# Reading a nanobody interface on a SnoaL-like protein

The target is a bacterial SnoaL-like domain-containing protein, and the sequence used here may be a single domain of it. The binder is a nanobody (VHH), whose loops CDR1, CDR2 and CDR3 supply most of the contacts. Every structure and outcome described here is a prediction, and none has been measured.

Target sequence: MEFPLSPTADVTHPVRMQLEAYNAKDIDGFMRWWADDCLYFAFPDTLLAQGAEAIRERHVERFREPDLEGRLLHRLSVGNMVIDHETVRRTFPEGVGEVDVVCIYEIENGRIAKAWFKLGEKRLLER

Starting nanobody: QVQLQESGGGLVQPGGSLRLSCAASGFTISNYWMSWVRQAPGEGREWVSSIFGDDFGPYYADSVKGRFTIARDNVKNTLYLLMDSLKSDDTAVYYCARGNPIIPPSSWGQGTQVTVSS

In silico complex, binder last:
């Protein structure tokens, strides 16, 4: 093992930083934490995007949503895996709403190498 | 460059069916809100239906619920609108759009005419 122990020993760091950038709608800051060849799935095995360019494309329009927010409820880690339970605020055709999501991240070399998302049911927010 | 091209419109009798297609290029439709919007002569635009990837939808305007179905084919990068039980009130130019009614669409197709003769 030629790689020195580094700040990436904290496996949650890439996930924390990308969530902060997501909430700031900072696409460049967000993409910094994703591996160039990252795989992005709907759980368990539906590939939604492959590679950093595709993941960027997926988020550019999403970041146009003025009410976009990922709110962390619970985070755990085991080895190089991080699992977040979030409530995400999104803009739907009927109005602004929220959805719970389980986010599963595999971390390699300080970046997200694979991610899986499982969405719950949508809830519309009151005015 | 983003392009959306609608097809499949035509003249149909009341009670009839049509399938509209929207071929997309320059982007991956499963990564965006995709919508059908229609405009009758002399009227404003009316949102019809939307879908977002595998994540959200389908959603329908009350005026078309139970009669229209939005679908997509990710391999062909194509959005569909299956229209059943057509009425004269459904006569309009139908547009494919990248966006939803709350966040203005960033791209539009040229439209396809649907005419339901009474």
């Amino acid at each position: 093992m030629e790689f020195p122990l580094s700040p990436t020993a904290d496996v949650t760091h890439p996930v924390r930083m990308q969530l902060e950038a997501y909430n700031a709608k900072d696409i460049d800051g967000f993409m910094r934490w994703w591996a160039d060849d990252c795989l992005y799935f709907a759980f368990p095995d539906t590939l939604l995007a492959q590679g950093a360019e595709a993941i960027r494309e997926r988020h550019v329009e999403r970041f146009r949503e003025p009410d976009l927010e990922g709110r962390l409820l619970h985070r755990l880690s085991v080895g190089n895996m991080v699992i977040d339970h979030e409530t995400v605020r999104r803009t739907f055709p009927e109005g602004v709403g929220e959805v719970d999501v389980v986010c599963i991240y595999e971390i390699e070399n300080g970046r997200i190498a694979k991610a899986w998302f499982k969405l719950g049911e949508k809830r519309l927010l009151e005015r | 460059q983003v392009q959306l091209q609608e097809s499949g419109g035509g003249l149909v009798q009341p009670g009839g069916s049509l399938r509209l297609s929207c071929a997309a290029s320059g982007f991956t439709i499963s990564n965006y809100w995709m919508s059908w919007v229609r405009q009758a002569p002399g009227e404003g635009r009316e949102w019809v239906s939307s879908i977002f990837g595998d994540d959200f939808g389908p959603y329908y305007a009350d005026s078309v619920k139970g009669r229209f179905t939005i679908a997509r084919d990710n391999v062909k990068n194509t959005l569909y609108l299956l229209m059943d039980s057509l009425k004269s009130d459904d006569t309009a130019v139908y547009y494919c759009a990248r966006g939803n009614p709350i966040i203005p669409p960033s791209s539009w197709g040229q439209g396809t005419q649907v005419t339901v003769s009474s």

Numbering is sequential along each chain and follows no antibody scheme. One part of the target's site is a charged helical surface carrying E57, R58, E61 and R64, with E65 just beyond it. Another is a more hydrophobic region of strand and loop around T91, F92, P93, V99 and L119. At the start, the nanobody's CDR1 meets the helix, while CDR2 and CDR3 each reach both parts.

Each design is compared with the parent, meaning the best design up to that point. All changes are in the nanobody.

## Design 1: F56Y

F56, in CDR2, rests against the target's F92, V99 and L119, and F56Y adds a hydroxyl to its ring. Predicted affinity is essentially unaltered, so the parent stays.

Y56 keeps those contacts and also reaches the target's R90. The ring common to both residues probably does the useful work on this hydrophobic patch, with the hydroxyl merely tolerated.

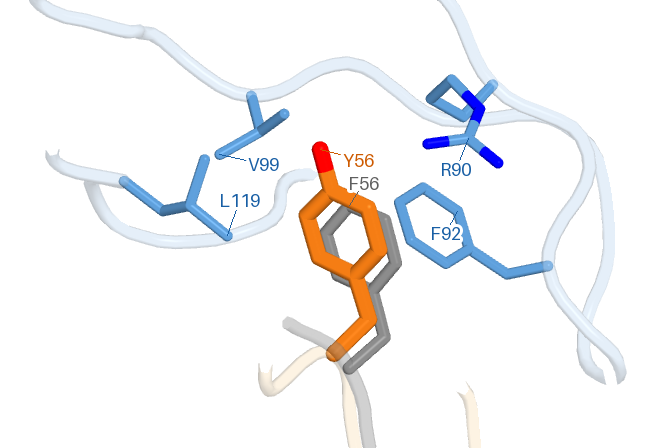
F56Y with the old side chain in gray, the new one in orange and the target's R90, F92, V99 and L119 in blue. Dashes in these pictures mark polar contacts in a single prediction; the text follows the consensus of the predictions, so the two can differ.

## Design 2: I103T

I103, in CDR3, lies against the target's E65 and T91. I103T keeps a branched side chain but makes it smaller and more polar. Applied to this binder, the change is predicted to be detrimental to binding, and it is dropped.

The variant cannot be placed reliably on the target, so its contacts are unknown. A reasonable inference is that threonine offers too little nonpolar surface to replace isoleucine.

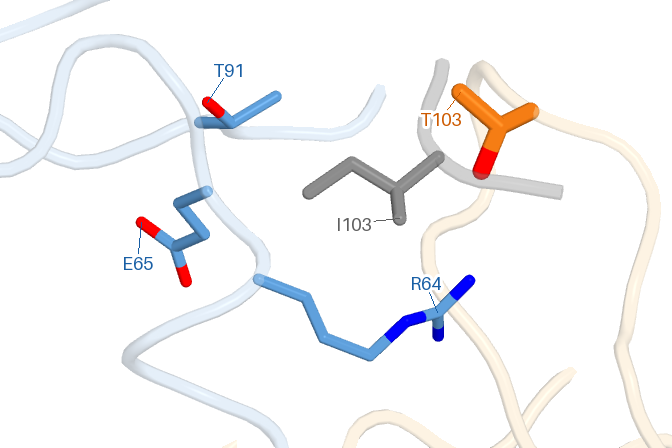
I103T, laid onto the parent's pose, with the target's R64, E65 and T91.

## Design 3: Y32R

In CDR1, Y32 leans on E57 and E61 of the target's helix. Y32R exchanges its ring for a flexible, positively charged chain. The binder's modelled grip is thereby loosened, and Y32 stays.

No dependable pose emerges. Arginine beside two glutamates looks attractive on paper, but exposed salt bridges compete with water and may not repay the loss of a flat, well-seated ring.

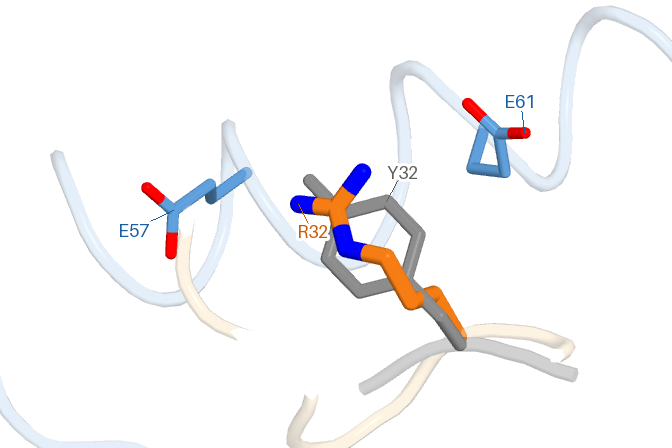
Y32R beside the target's E57 and E61.

## Design 4: I103Y

I103Y puts a large aromatic residue in CDR3, where isoleucine meets the target's E65 and T91. The computed verdict is a loss, and the parent is kept.

Where the tyrosine would sit is uncertain. Since both a smaller and a larger residue fare worse, the position may depend on isoleucine's particular shape as well as its hydrophobicity.

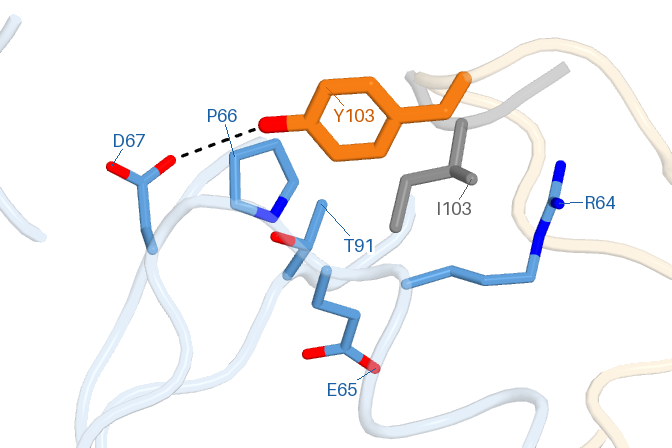
I103Y with the target's R64, E65, P66, D67 and T91.

## Design 5: P101E

The binder's P101, in CDR3, sits against the target's P93, and P101E replaces it with a flexible acid. Predicted affinity is severely compromised, so P101 remains.

The modelled complex is too uncertain to read. Proline restricts the backbone and offers a compact nonpolar surface, so glutamate may both unsettle the loop and bring charge to a hydrophobic contact. This design cannot separate the two effects.

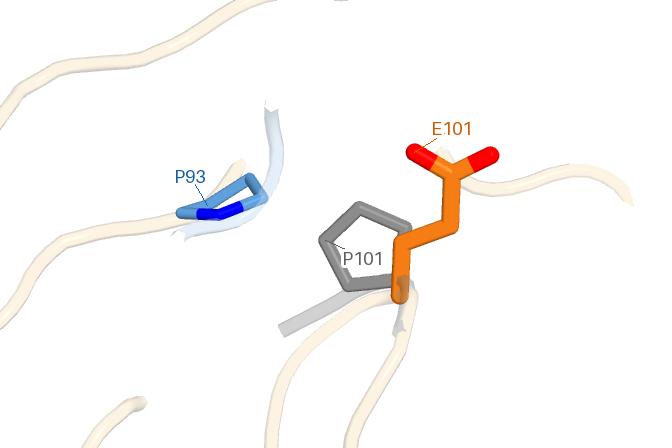
P101E next to the target's P93.

## Design 6: T28V

T28, in CDR1, only grazes the target's E57. T28V swaps its hydroxyl for a methyl group with little difference in shape. In this binder, the change is predicted to harm binding, and it is not carried forward.

There is no trustworthy pose, and the parent's faint contact explains little. Perhaps this position at the rim prefers a polar group that can interact with water.

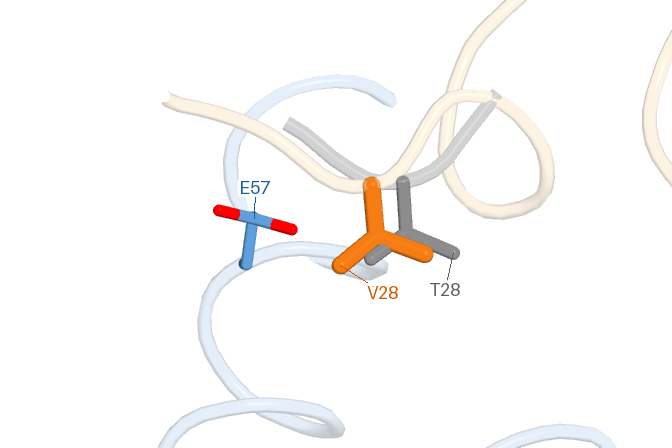
T28V near the target's E57.

## Design 7: T28N

T28N gives the same CDR1 position, at the edge of the target's E57, a polar amide. The predicted grip stays about as it was, and the parent keeps T28.

N28 forms a hydrogen bond with the target's E57 through backbone atoms, a reminder that an added bond need not bring a net gain. That asparagine is tolerated while valine is not fits a preference for polarity here.

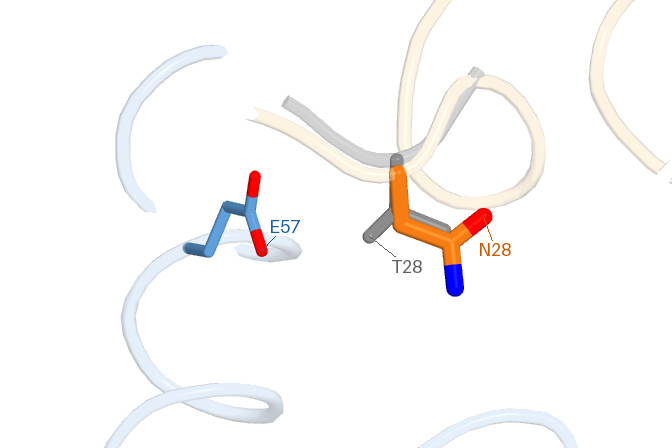
T28N near the target's E57.

## Design 8: I103R

I103R introduces a long, positively charged side chain where the CDR3 isoleucine contacts the target's E65 and T91. The predicted verdict is a heavy loss, and I103 is retained.

With no reliable placement, there is no evidence of a salt bridge to the target's E65. Threonine, tyrosine and arginine all add polarity and alter the shape, which suggests that a medium-sized aliphatic residue suits this spot best.

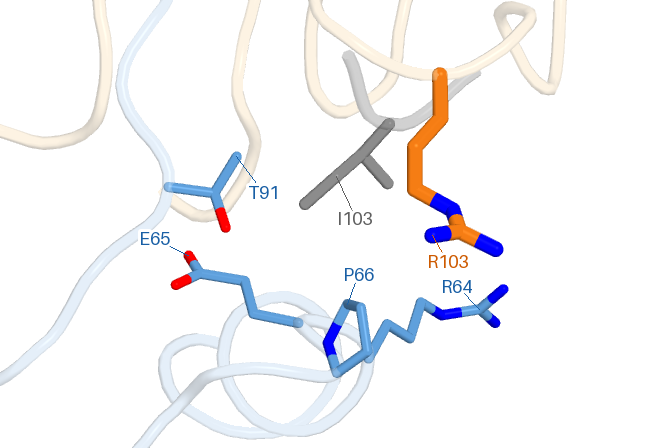
I103R with the target's R64, E65, P66 and T91.

## Design 9: S30D

S30, in CDR1, makes only glancing contact with the target's R58, and S30D gives it a negative charge. Computed affinity is compromised, so the change is set aside.

The variant's pose is unresolved, and the contacts offer no clear cause. Aspartate might be repelled by the target's E57, or it might disturb the shape of CDR1.

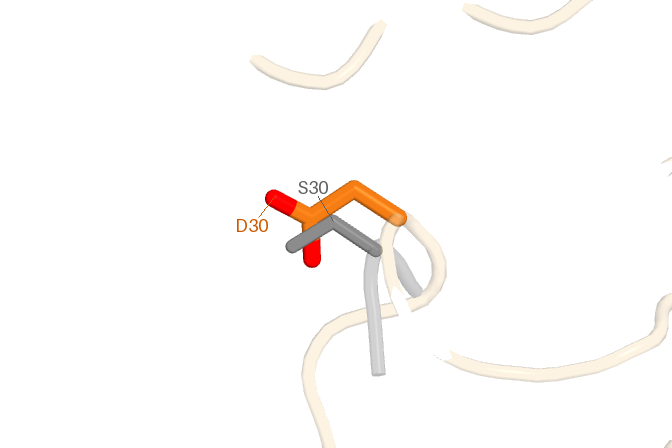
S30D, with no target residue close enough to be drawn.

## Design 10: N31E

N31, in CDR1, lies against the target's R58 and hydrogen bonds to it. N31E substitutes a longer, acidic side chain. The change is predicted to be highly detrimental to binding, and N31 stays.

No new contacts can be assigned with confidence. The short neutral amide probably fits a geometry that glutamate cannot match, and the target's E57 adjoins R58. Charge matching has to take in the whole neighbourhood.

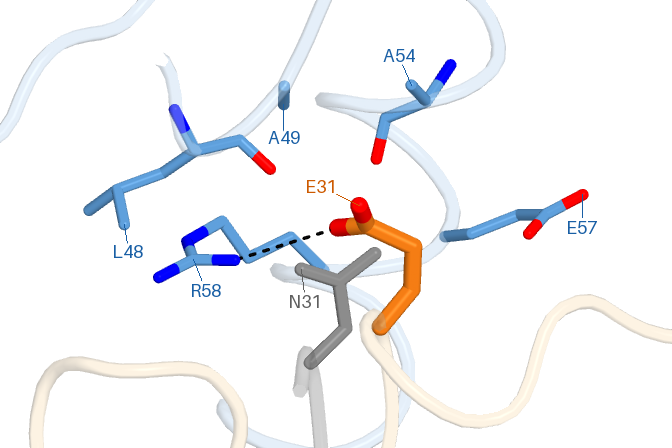
N31E among the target's L48, A49, A54, E57 and R58.

## Design 11: F52Y

F52, in CDR2, lightly brushes the target's R62 and R90. F52Y adds a hydroxyl at the tip of the ring. The modelled grip is thereby tightened, and this design becomes the parent.

Y52 hydrogen bonds to the target's R62. The likely advantage is that the ring is preserved while its tip becomes more compatible with polar, arginine-rich surroundings. The same substitution was neutral at binder position 56, where the partners are mostly hydrophobic.

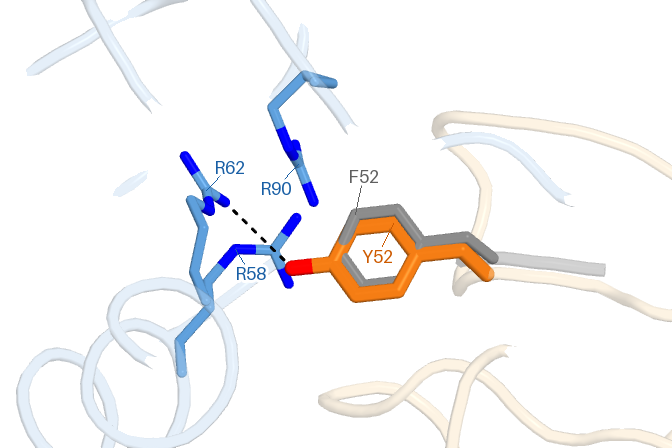
F52Y with the target's R58, R62 and R90.

## Design 12: W33Q

W33, in CDR1, presses on the target's F92 and P93. W33Q trades its broad indole ring for a smaller polar group. The computed verdict is a loss, so the F52Y parent stands.

Q33 scarcely reaches the target's P93. Elsewhere, the binder's D54 gains a salt bridge to the target's R62, but Y52 loses its hydrogen bond to that arginine. The target's R58 also loses its hydrogen bond from binder N31 and its salt bridge with binder D55. Such scattered effects suggest that tryptophan helps seat the whole nanobody.

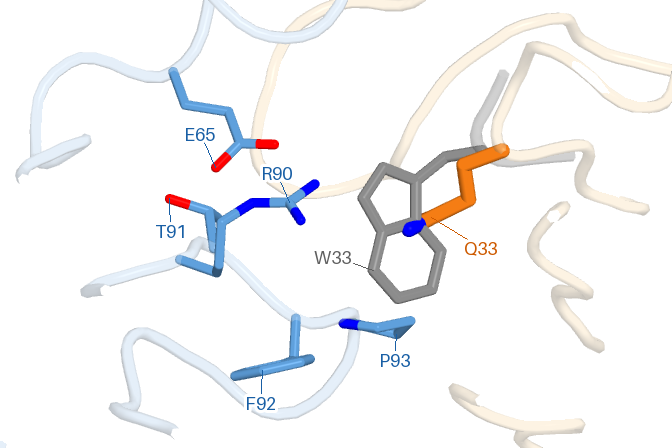
W33Q with the target's E65, R90, T91, F92 and P93.

## Design 13: D55E

D55, in CDR2, forms a salt bridge with the target's R58 and touches its L119. D55E keeps the charge and adds a methylene group. Predicted affinity is improved, making F52Y+D55E the parent.

E55 preserves both interactions and also meets the target's L48. The extra length plausibly lets the carboxylate reach the arginine more comfortably while offering more carbon to the nearby leucines.

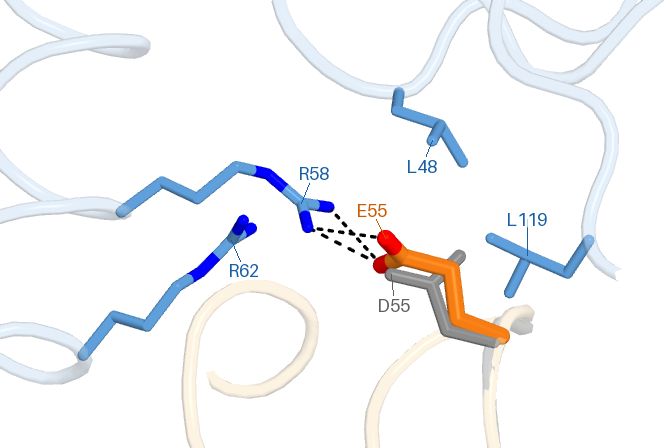
D55E with the target's L48, R58, R62 and L119.

## Design 14: W33F

W33F keeps an aromatic residue in CDR1, where tryptophan covers the target's F92 and P93, but reduces it to a single ring. Applied to this parent, it is predicted to be strongly detrimental to binding, and W33 is kept.

F33 makes only marginal contact with the target's E65, R90, T91, F92 and P93. Binder S106 gains a hydrogen bond to target E61, while binder E55 leaves target L48. With both glutamine and phenylalanine falling short, the position seems to need the full reach of the indole.

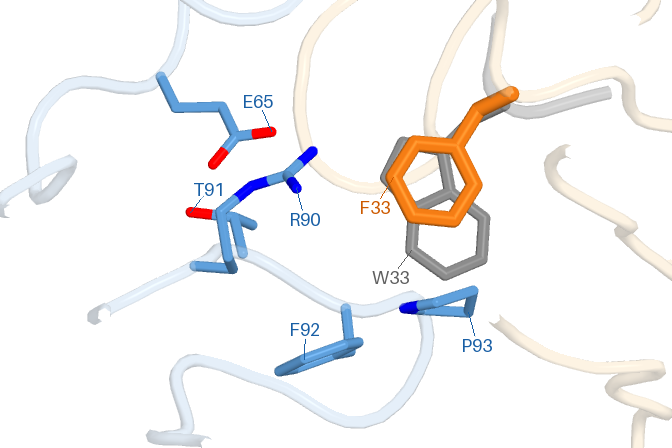
W33F with the target's E65, R90, T91, F92 and P93.

## Design 15: S50F

S50, in CDR2, is just within reach of the target's P93. S50F replaces this small residue with a bulky ring. The predicted grip is greatly loosened, and the parent is unchanged.

The variant has no convincing pose. The binder's W33, W47, Y59 and P101 already gather around the target's P93, so another ring may crowd a pocket that is already formed.

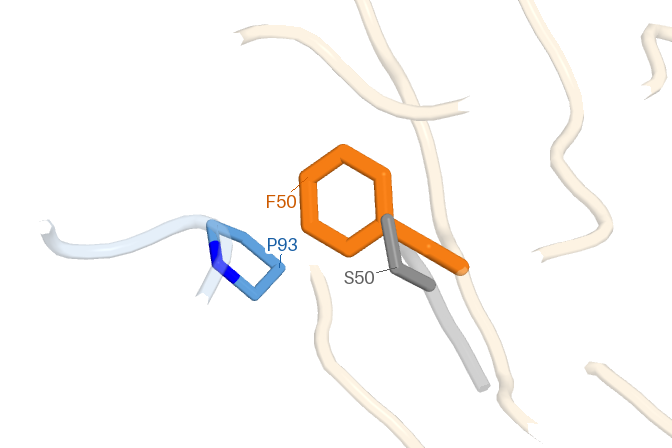
S50F next to the target's P93.

## Design 16: S106G

S106, in CDR3, hydrogen bonds to the target's E61 in the starting design, but in the current parent it only skims E61 and R64. S106G removes the side chain. The modelled verdict is a loss, so S106 stays.

G106 has no consistent contact with the target, although binder S50 now settles against target P93. The cost may come from losing an occasional hydrogen bond, or from glycine making CDR3 more flexible.

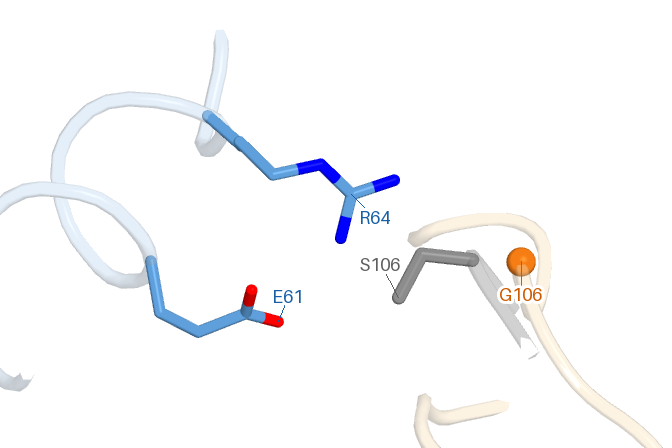
S106G with the target's E61 and R64.

## Design 17: D54Y

D54, in CDR2, hardly engages T46 and L48 on a strand of the target. D54Y replaces the short acid with a large, uncharged aromatic residue. Predicted affinity is improved, and F52Y+D54Y+D55E becomes the parent.

Y54 lies against both strand residues, probably covering nonpolar surface for which aspartate is poorly suited. The gain comes even though binder Y52 loses its hydrogen bond to target R62 and binder E55 gives up its contact with target L48.

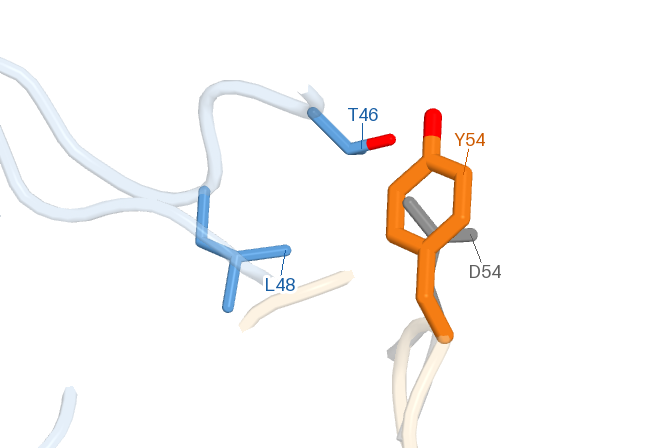
D54Y beside the target's T46 and L48.

## Design 18: Y52F

In this parent, Y52 of CDR2 has only faint contact with the target's R58, R62 and R90. Y52F removes its hydroxyl and restores the starting residue. The change is predicted to be very damaging to binding, so Y52 is retained.

F52 stays at the fringe of the target's R58 and R62, and binder F56 loses contact with target R90. Meanwhile binder S30 gains a backbone hydrogen bond to target R58, and binder N31 and E55 pick up contacts with target E57 and L48, respectively.

These shifts do not explain so large a loss. Tyrosine is favored in both comparisons at position 52, but its hydrogen bond to R62 cannot be the whole reason, because this parent's model lacks it.

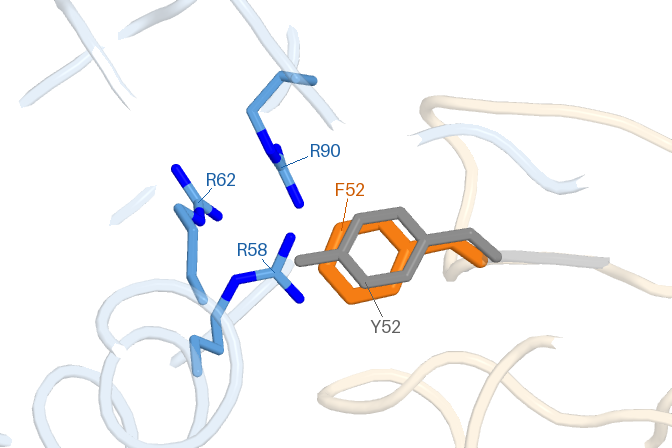
Y52F with the target's R58, R62 and R90.

## The resulting nanobody

The best design overall is F52Y+D54Y+D55E, with all its changes in CDR2. It is predicted to bind far better than the start, although confidence in its modelled interface is only moderate.

Final nanobody: QVQLQESGGGLVQPGGSLRLSCAASGFTISNYWMSWVRQAPGEGREWVSSIYGYEFGPYYADSVKGRFTIARDNVKNTLYLLMDSLKSDDTAVYYCARGNPIIPPSSWGQGTQVTVSS

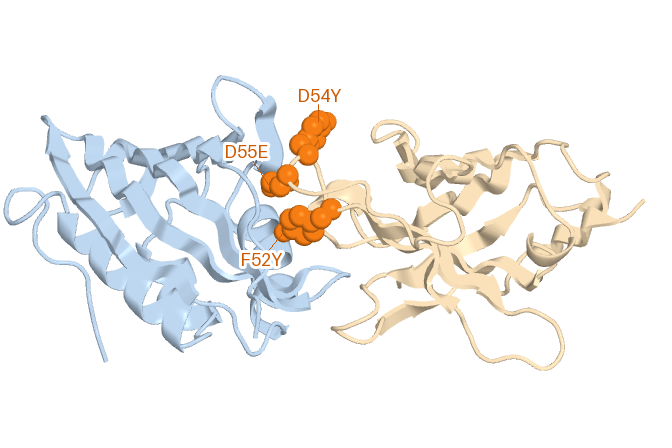
The whole final complex, with the target in pale blue, the binder in pale orange and the side chains that differ from the start as orange spheres.

## What this target wants from a binder

Around the target's T91, F92 and P93, the predictions favor closely fitted nonpolar side chains: the binder's broad W33, rigid P101 and aliphatic I103. Binder W47, Y59, N100 and I102 also contact this region, though their preferences are untested. At binder position 56, either phenylalanine or tyrosine suits the patch formed by the target's F92, V99 and L119.

Elsewhere in CDR2, the predictions favor tyrosine at 52 near the target's arginines, tyrosine at 54 against its T46 and L48, and glutamate at 55 paired with its R58. Along the helix, they favor the binder's neutral amide N31 and aromatic Y32, with small, uncharged polar residues at positions 28, 30 and 106.

The predictions argue against shrinking W33, putting a bulky ring at 50, or giving up P101 or the side chain of S106. They also discourage adding a charge simply because an opposite one lies nearby, as at binder positions 30, 31, 32 and 103. On this surface, shape and fit appear to matter more than simple charge pairing.